The site in question asks a binder to handle two kinds of chemistry at once. One side is helical, with acidic side chains set among hydrophobic ones. The other is a pair of loops that offer cysteines and exposed backbone, with lysines close by. A nanobody has to cover both, and any polar group it buries along the way needs a partner to replace the water it loses.

The target is ribonuclease P protein component 4, from Euryarchaeota: MAKQRIERLFELAEQEFREHPERSDIYIHLARRIGMRHNVRIPRELKRRMCRHCYSYLVPGGNARVRLRGEYVAVTCLSCKKLMRYPYGQKKAI

The starting nanobody is: QVQLQESGGGLVQAGGSLKLSCTASGLTLLIQLMGWFRQIARKKREFVASIYSFSGNTNYLDSVKGRFIISRDDAKNTLYLQMNSLKPEDTAVYYCAAIRHGGSYDDPEKYAYWGQGTQVTVSS

Predicted structure:
């Protein structure tokens, strides 16, 4: 099913990041295409693992800087330098 | 392994325009972003413009913003740099470059693949 394939692709992106990070970006790209083709949204928690601007797969401490602010989490993509802000207390989608 | 080939350089008068091309071949699915750098004699390569493969988002050196336009034709695996309102200080060797992963878009040390360069000379 499309949702299960999307989830599997995010698992592969995480597993491959250390050794083959370029493949992680390909898996995220494929997951996005599957979601668009089948009209299936990517769960919020998984969507936060990719840059909203350049679509890189993001790993805190690797290619992403994460800072805790008073009411939100600030995530900076170290590739494109764009900042994403995620409010605390967002419930997990699904 | 990715091979990059630039073309379109030359001599142009100040205020003129020039369009550079860069054809990519090989394992191009592995490219996260492509960019243009330029080098004036004896200086470090300077970031000019970049475009991300999946998002299409672009970044520009401040001094060329509004004058230069980076674009990509996915069907031809070709990267373009339209250079308008050219100035003598734009004179340089222009390089096409690509990153497989990681690094900042403006850091030439993070780009794994490079073309041979094409000379752009802007006369006053």
């Amino acid at each position: 099913m499309a949702k299960q394939r999307i989830e599997r692709l995010f698992e592969l992106a995480e597993q491959e990041f250390r050794e083959h990070p370029e493949r992680s970006d390909i898996y995220i790209h494929l997951a996005r295409r599957i979601g668009m083709r089948h009209n299936v949204r990517i769960p919020r928690e998984l969507k936060r693992r990719m840059c909203r601007h350049c679509y890189s797969y993001l790993v805190p401490g690797g290619n992403a800087r994460v800072r805790l602010r008073g009411e939100y989490v600030a995530v900076t993509c170290l590739s494109c330098k764009k900042l994403m802000r995620y409010p605390y207390g967002q419930k997990k989608a699904i | 392994q990715v091979q990059l080939q630039e073309s379109g350089g030359g001599l142009v008068q100040a205020g003129g325009s020039l369009k550079l091309s860069c054809t990519a071949s090989g394992l191009t699915l592995l490219i996260q972003l492509m960019g243009w750098f330029r080098q004036i004699a004896r200086k470090k390569r300077e970031f000019v413009a970049s475009i991300y493969s999946f998002s299409g988002n672009t970044n520009y050196l401040d001094s060329v913003k509004g004058r230069f336009i980076i674009s990509r034709d996915d069907a031809k695996n070709t990267l373009y740099l339209q250079m308008n309102s050219l100035k003598p200080e734009d004179t340089a060797v222009y390089y096409c470059a690509a990153i497989r992963h990681g690094g900042s878009y403006d850091d030439p040390e993070k780009y794994a693949y490079w073309g041979q360069g094409t000379q752009v000379t802007v006369s006053s």

All structures and binding outcomes here are computed predictions, not measurements. Residues are numbered sequentially along each chain, with no antibody numbering scheme. Each mutant is built on and compared with the parent, meaning the best design so far.

## Mutant 1: Tyr52→Arg

The binder's Tyr52, in CDR2, rests against the target's Cys54 and Cys80. It also hydrogen-bonds to the Ser79 side chain and the backbone of Ser79 and Cys80. With arginine in its place, predicted affinity falls sharply.

The mutant cannot be placed reliably on the target. A flexible, charged chain is probably a poor substitute for a ring that covers the cysteines while holding a hydroxyl beside the loop.

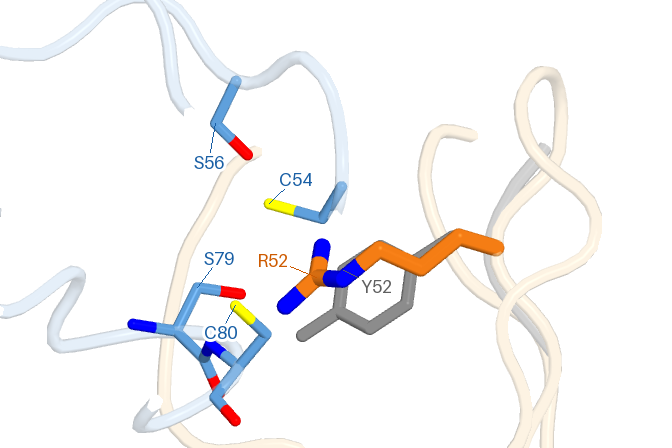
Tyr52→Arg overlaid on the parent's pose near target Cys54, Ser56, Ser79 and Cys80, with the old side chain gray, the new one orange and target residues blue. These views use one predicted model apiece and draw its polar contacts as dashes; the text counts only contacts that most of the models share.

## Mutant 2: Ser104→Asn

Ser104, in the binder's CDR3, only grazes the target's Leu78, Ser79 and Lys81. Changing it to asparagine is predicted to impair binding.

No dependable binding geometry emerges. Such faint contacts do not explain the loss, though a small residue may help CDR3 hold its shape.

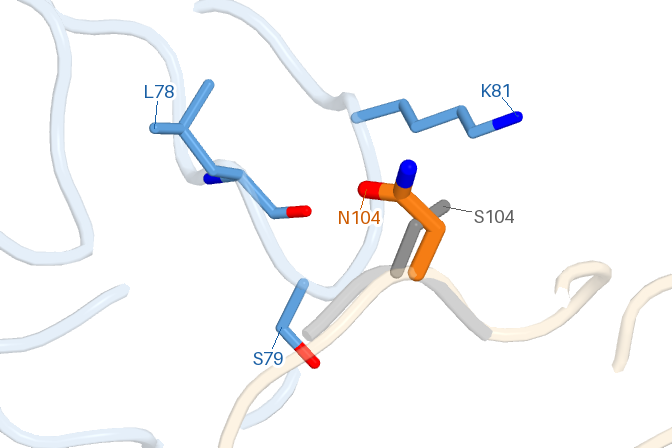
Ser104→Asn beside target Leu78, Ser79 and Lys81.

## Mutant 3: Phe54→Ile and Ser55→Gly

In CDR2, Phe54 lies against Asp25 and His29 of the target's helix. Its neighbor Ser55 hydrogen-bonds to the backbone of target His53 and touches target Cys54 and Tyr55. The predicted effect of replacing both is strongly negative.

The modeled complex becomes uncertain. Isoleucine lacks a flat face, and glycine removes a hydroxyl and loosens the loop, so either edit could be responsible.

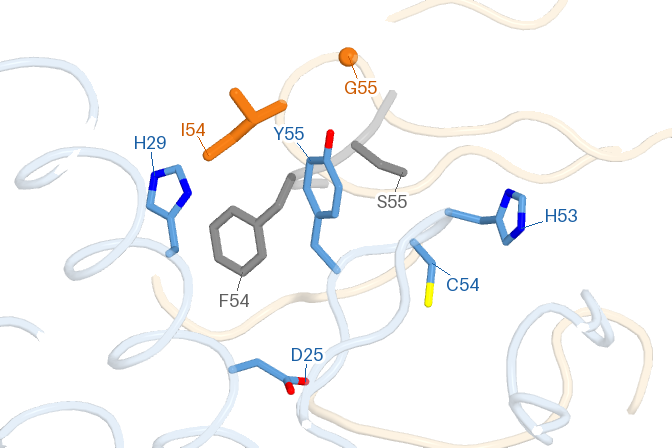
Phe54→Ile and Ser55→Gly overlaid on the parent's pose, with target Asp25, His29, His53, Cys54 and Tyr55.

## Mutant 4: Gly103→Ala and Ser104→Trp

The binder's Gly103 hydrogen-bonds through its backbone to target Ser79, while Ser104 skims the same loop. Enlarging both is predicted to impair binding severely.

There is no trustworthy pose to inspect. This stretch of CDR3 may have little spare room, but the two edits cannot be separated.

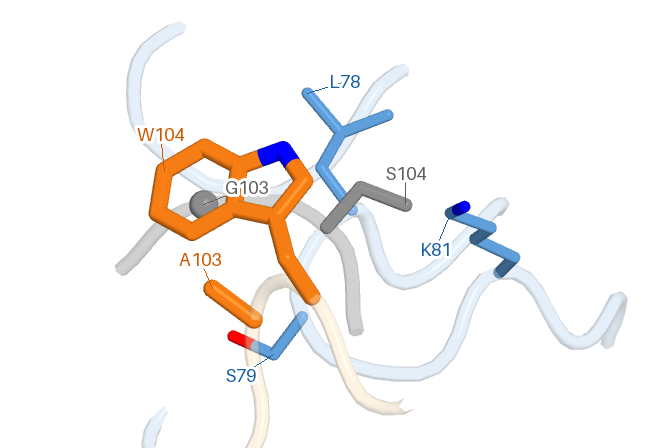
Gly103→Ala and Ser104→Trp beside target Leu78, Ser79 and Lys81.

## Mutant 5: Phe54→Val and Gly103→Arg

These edits alter the binder's ring against target Asp25 and His29, and its glycine bonded to target Ser79. Predicted affinity falls steeply.

Again the placement is unresolved. Valine may be too short to cover the helix, and arginine brings bulk and positive charge toward a loop flanked by lysines. Either or both could matter.

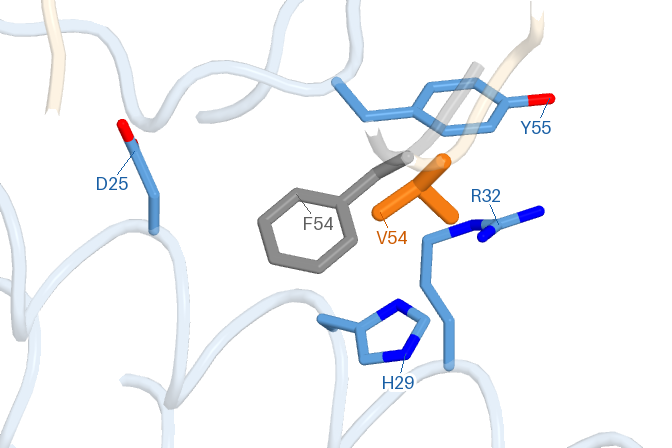
Phe54→Val overlaid on the parent's pose, with target Asp25, His29, Arg32 and Tyr55.

## Mutant 6: Leu30→Arg and Phe54→Tyr

Leu30, in the binder's CDR1, leans on target Glu22, and Phe54 meets target Asp25 and His29. Together, these edits are predicted to improve binding, and the mutant becomes the parent.

Arg30 keeps the contact with Glu22 and adds a salt bridge to it, although it also approaches the target's like-charged Arg23. Tyr54 preserves the ring's contacts and extends to target Tyr55. Both the charge pairing and the wider coverage plausibly help, but neither is tested alone.

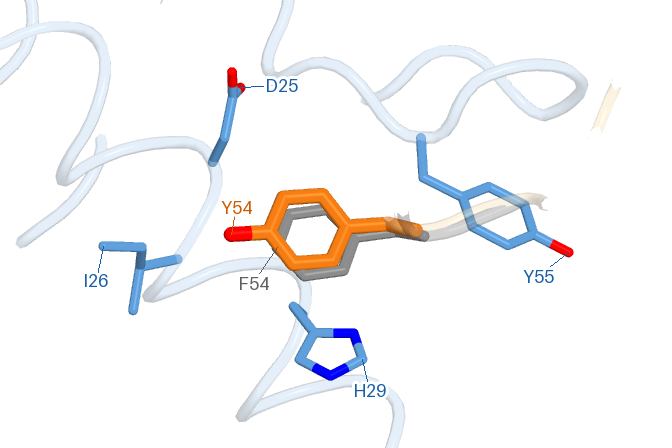
Phe54→Tyr with target Asp25, Ile26, His29 and Tyr55.

## Mutant 7: Asn57→Leu

Asn57, in the binder's CDR2, hydrogen-bonds to the backbone of target His53, something a leucine side chain cannot do. Predicted affinity rises substantially, and Leu57 is carried forward.

The leucine settles against the target's His53, Cys54 and Cys80. Elsewhere, binder Gly103 loses its backbone bond to Ser79. Cysteines are fairly nonpolar, so covering them is probably worth more than these hydrogen bonds, which must compete with water.

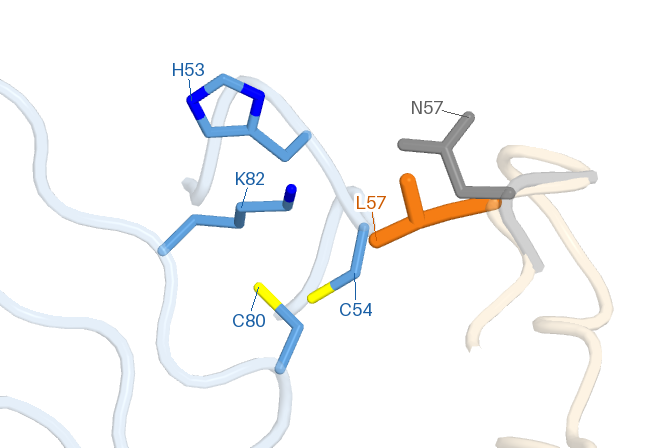
Asn57→Leu with target His53, Cys54, Cys80 and Lys82.

## Mutant 8: Leu29→Thr

The binder's Leu29, in CDR1, makes only glancing contact with target Ile26. With threonine there, the predicted effect is essentially neutral, and the parent stays.

Thr29 brushes Ile26 just as lightly, which suggests that this position contributes little to the interface.

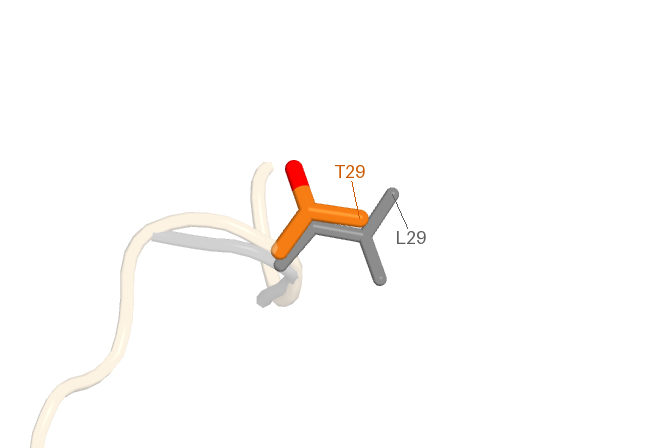
Leu29→Thr, with no target residue near enough to be drawn.

## Mutant 9: Gly103→Glu

In the current parent, Gly103 sits at the edge of contact with target Leu78 and Ser79. Glutamate here is predicted to impair binding greatly.

Glu103 forms a backbone-to-backbone hydrogen bond with Ser79. Binder Gln32 gains contact with target Asp25 and a bond to the backbone of target Cys54, while binder Arg100 stops resting against Glu22. These shifts do not account for so large a loss. Glycine may permit a CDR3 conformation that other residues strain, which would also fit the paired alanine and arginine edits.

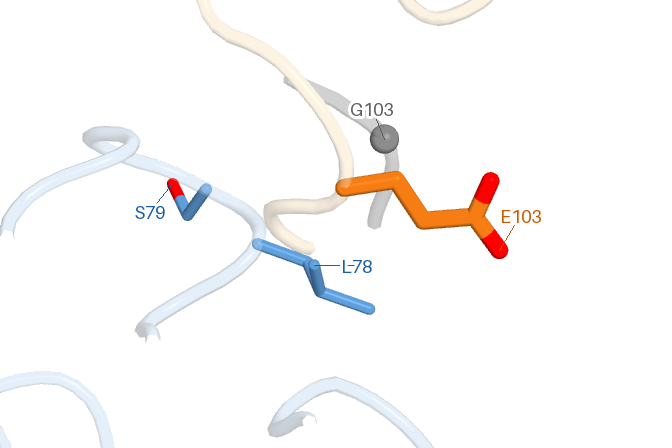
Gly103→Glu beside target Leu78 and Ser79.

## Mutant 10: Tyr54→Phe and Leu57→Arg

The binder's Tyr54 spans target Asp25, His29 and Tyr55, and its Leu57 covers target His53, Cys54 and Cys80. For this pair of edits, the predicted effect is heavily negative.

Phe54 keeps Asp25 and His29 but exchanges Tyr55 for Ile26. Arg57 retains His53, leaves both cysteines and approaches the target's Lys82. Lost nonpolar cover and charge repulsion are plausible causes, though the missing hydroxyl may also contribute.

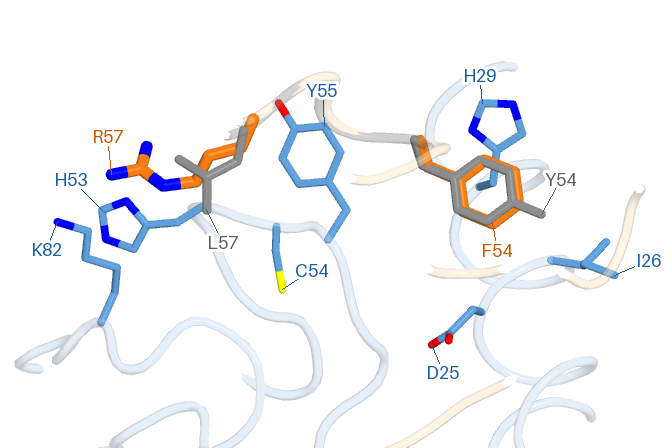
Tyr54→Phe and Leu57→Arg with target Asp25, Ile26, His29, His53, Cys54, Tyr55 and Lys82.

## Mutant 11: Tyr105→Leu

Tyr105, in the binder's CDR3, lies along target Cys80 and Lys81, and its backbone hydrogen-bonds to that of Ser79. Leucine brings a large fall in predicted affinity.

The mutant has no well-defined position on the target. Leucine could in principle make the same backbone bond, so the likelier loss is the broad ring, which suits a cysteine and the hydrocarbon stem of a lysine.

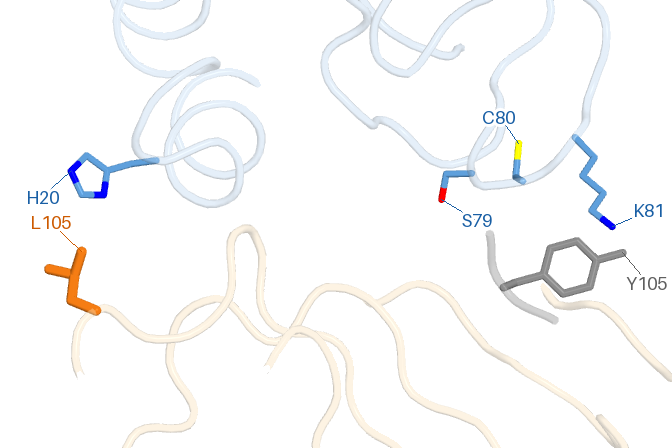
Tyr105→Leu overlaid on the parent's pose, with target His20, Ser79, Cys80 and Lys81.

## Mutant 12: Arg30→Ala and Tyr54→His

The binder's Arg30 pairs with target Glu22 near Arg23, while Tyr54 touches target Asp25, His29 and Tyr55. Swapping in the smaller residues is predicted to impair binding.

Ala30 touches Glu22 but cannot form a salt bridge. His54 contacts and hydrogen-bonds to His29, yet gives up Asp25 and Tyr55. The new bond apparently does not repay the combined losses.

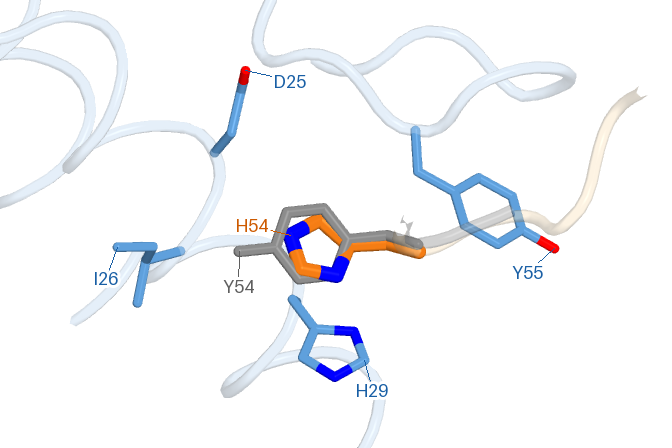
Tyr54→His with target Asp25, Ile26, His29 and Tyr55.

## Mutant 13: Ser104→Ala and Tyr105→Glu

Binder Ser104 lightly touches target Leu78, Ser79 and Lys81, and Tyr105 meets Ser79, Cys80 and Lys81. With alanine and glutamate in these places, predicted affinity falls a long way.

Glutamate might seem a natural partner for Lys81, but no credible pose results. Losing the ring could be enough, as the leucine mutant suggests, although the alanine's share is unknown.

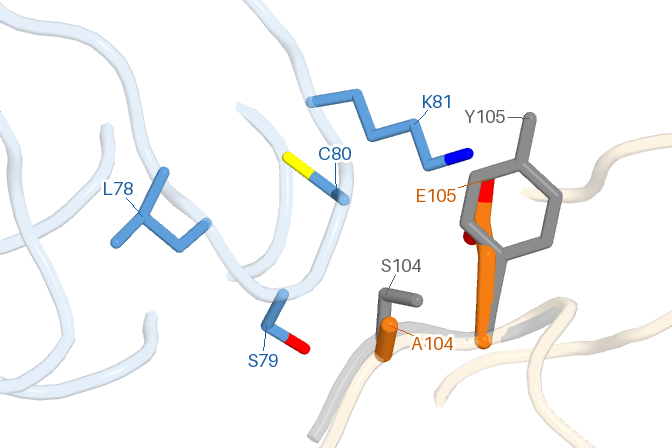
Ser104→Ala and Tyr105→Glu overlaid on the parent's pose, with target Leu78, Ser79, Cys80 and Lys81.

## Mutant 14: Leu29→Thr and Arg30→Tyr

In CDR1, Leu29 grazes target Ile26, and Arg30 forms its salt bridge with target Glu22 close to Arg23. The predicted effect is positive, and both edits pass into the new parent.

Tyr30 stretches across Glu22, Asp25 and Ile26 and hydrogen-bonds to Asp25, while Thr29 has no lasting target contact. Binder Gln32 also gains a bond to Asp25, though Arg100 and His101 lose their close contacts with target Glu22 and Phe17, respectively. Since Leu29→Thr alone was neutral, tyrosine is the likely source of the gain. It covers more of the helix and puts no positive charge beside Arg23.

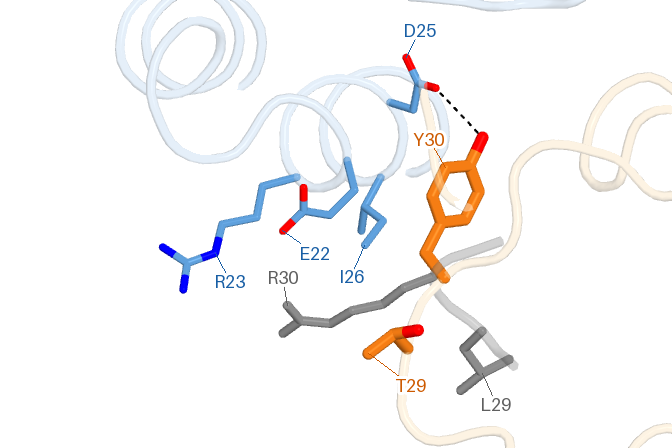
Leu29→Thr and Arg30→Tyr with target Glu22, Arg23, Asp25 and Ile26.

## Mutant 15: Tyr54→Gln and Tyr105→Leu

Binder Tyr54 sits against target Asp25, His29 and Tyr55, while Tyr105 follows the target from Ser79 to Lys81. Replacing both rings is predicted to impair binding drastically.

The modeled pose is no longer reliable. Tyr105→Leu had a large predicted cost by itself in the previous parent, so this says little about glutamine at 54.

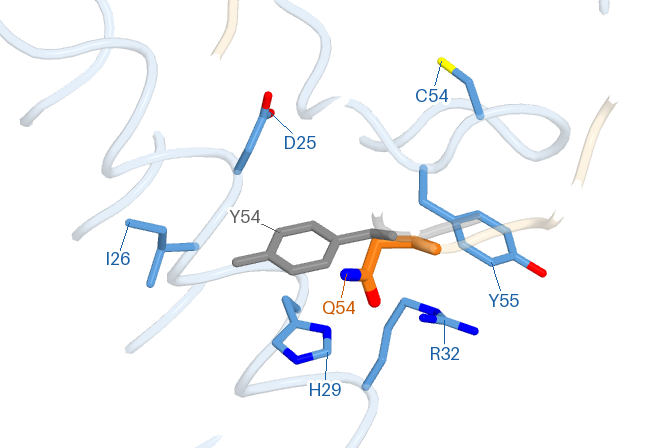
Tyr54→Gln with target Asp25, Ile26, His29, Arg32, Cys54 and Tyr55.

## Mutant 16: Leu57→Arg

Here the binder's Leu57, which covers target His53, Cys54 and Cys80, is changed on its own. Predicted affinity falls, and the parent is kept.

Arg57 touches His53 and hydrogen-bonds to both its side chain and backbone, but leaves the cysteines and comes near target Lys82. Binder Ser55 also loses a bond to the backbone of target Cys54. As with asparagine, polar bonds to His53 seem a poor trade for nonpolar cover, and repulsion probably adds to the cost.

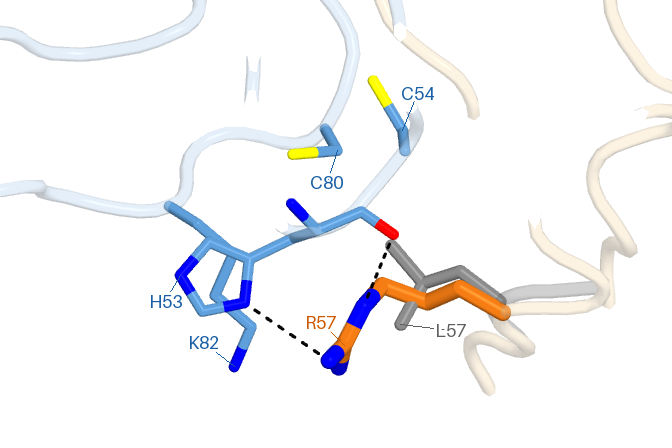
Leu57→Arg with target His53, Cys54, Cys80 and Lys82.

## What this target wants

The best design overall is mutant 14, which differs from the start by Leu29→Thr, Leu30→Tyr, Phe54→Tyr and Asn57→Leu. It is predicted to bind far better than the starting nanobody, with a confidently modeled interface.

Its sequence is: QVQLQESGGGLVQAGGSLKLSCTASGLTTYIQLMGWFRQIARKKREFVASIYSYSGLTNYLDSVKGRFIISRDDAKNTLYLQMNSLKPEDTAVYYCAAIRHGGSYDDPEKYAYWGQGTQVTVSS

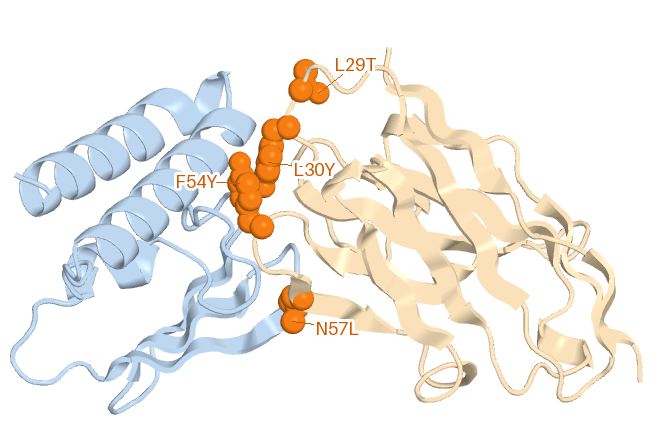
The final complex, with the target pale blue, the binder pale orange and side chains that differ from the start shown as orange spheres.

Along the target's helix, the predictions favor aromatic rings with hydroxyls. Binder Tyr30 covers Glu22, Asp25 and Ile26, and Tyr54 reaches from Asp25 and His29 to Tyr55, although edits at 54 were never tested alone. Binder Gln32 and His101 supply further hydrogen bonds to Asp25. Binder position 29 accepts either leucine or threonine.

Around the target's Cys54 and Cys80, they favor nonpolar cover: leucine at binder position 57, with tyrosines at 52 and 105. Polar contacts surround this patch, with binder Tyr52, Ser55, Ser104 and Tyr105 bonding to target backbone, and Asp106 pairing with target Lys81.

The predictions argue against arginine at binder positions 52 and 57, against giving up the ring at 105, and against enlarging Gly103 or Ser104. Above all, they favor keeping the cysteines covered, even when another side chain offers extra hydrogen bonds.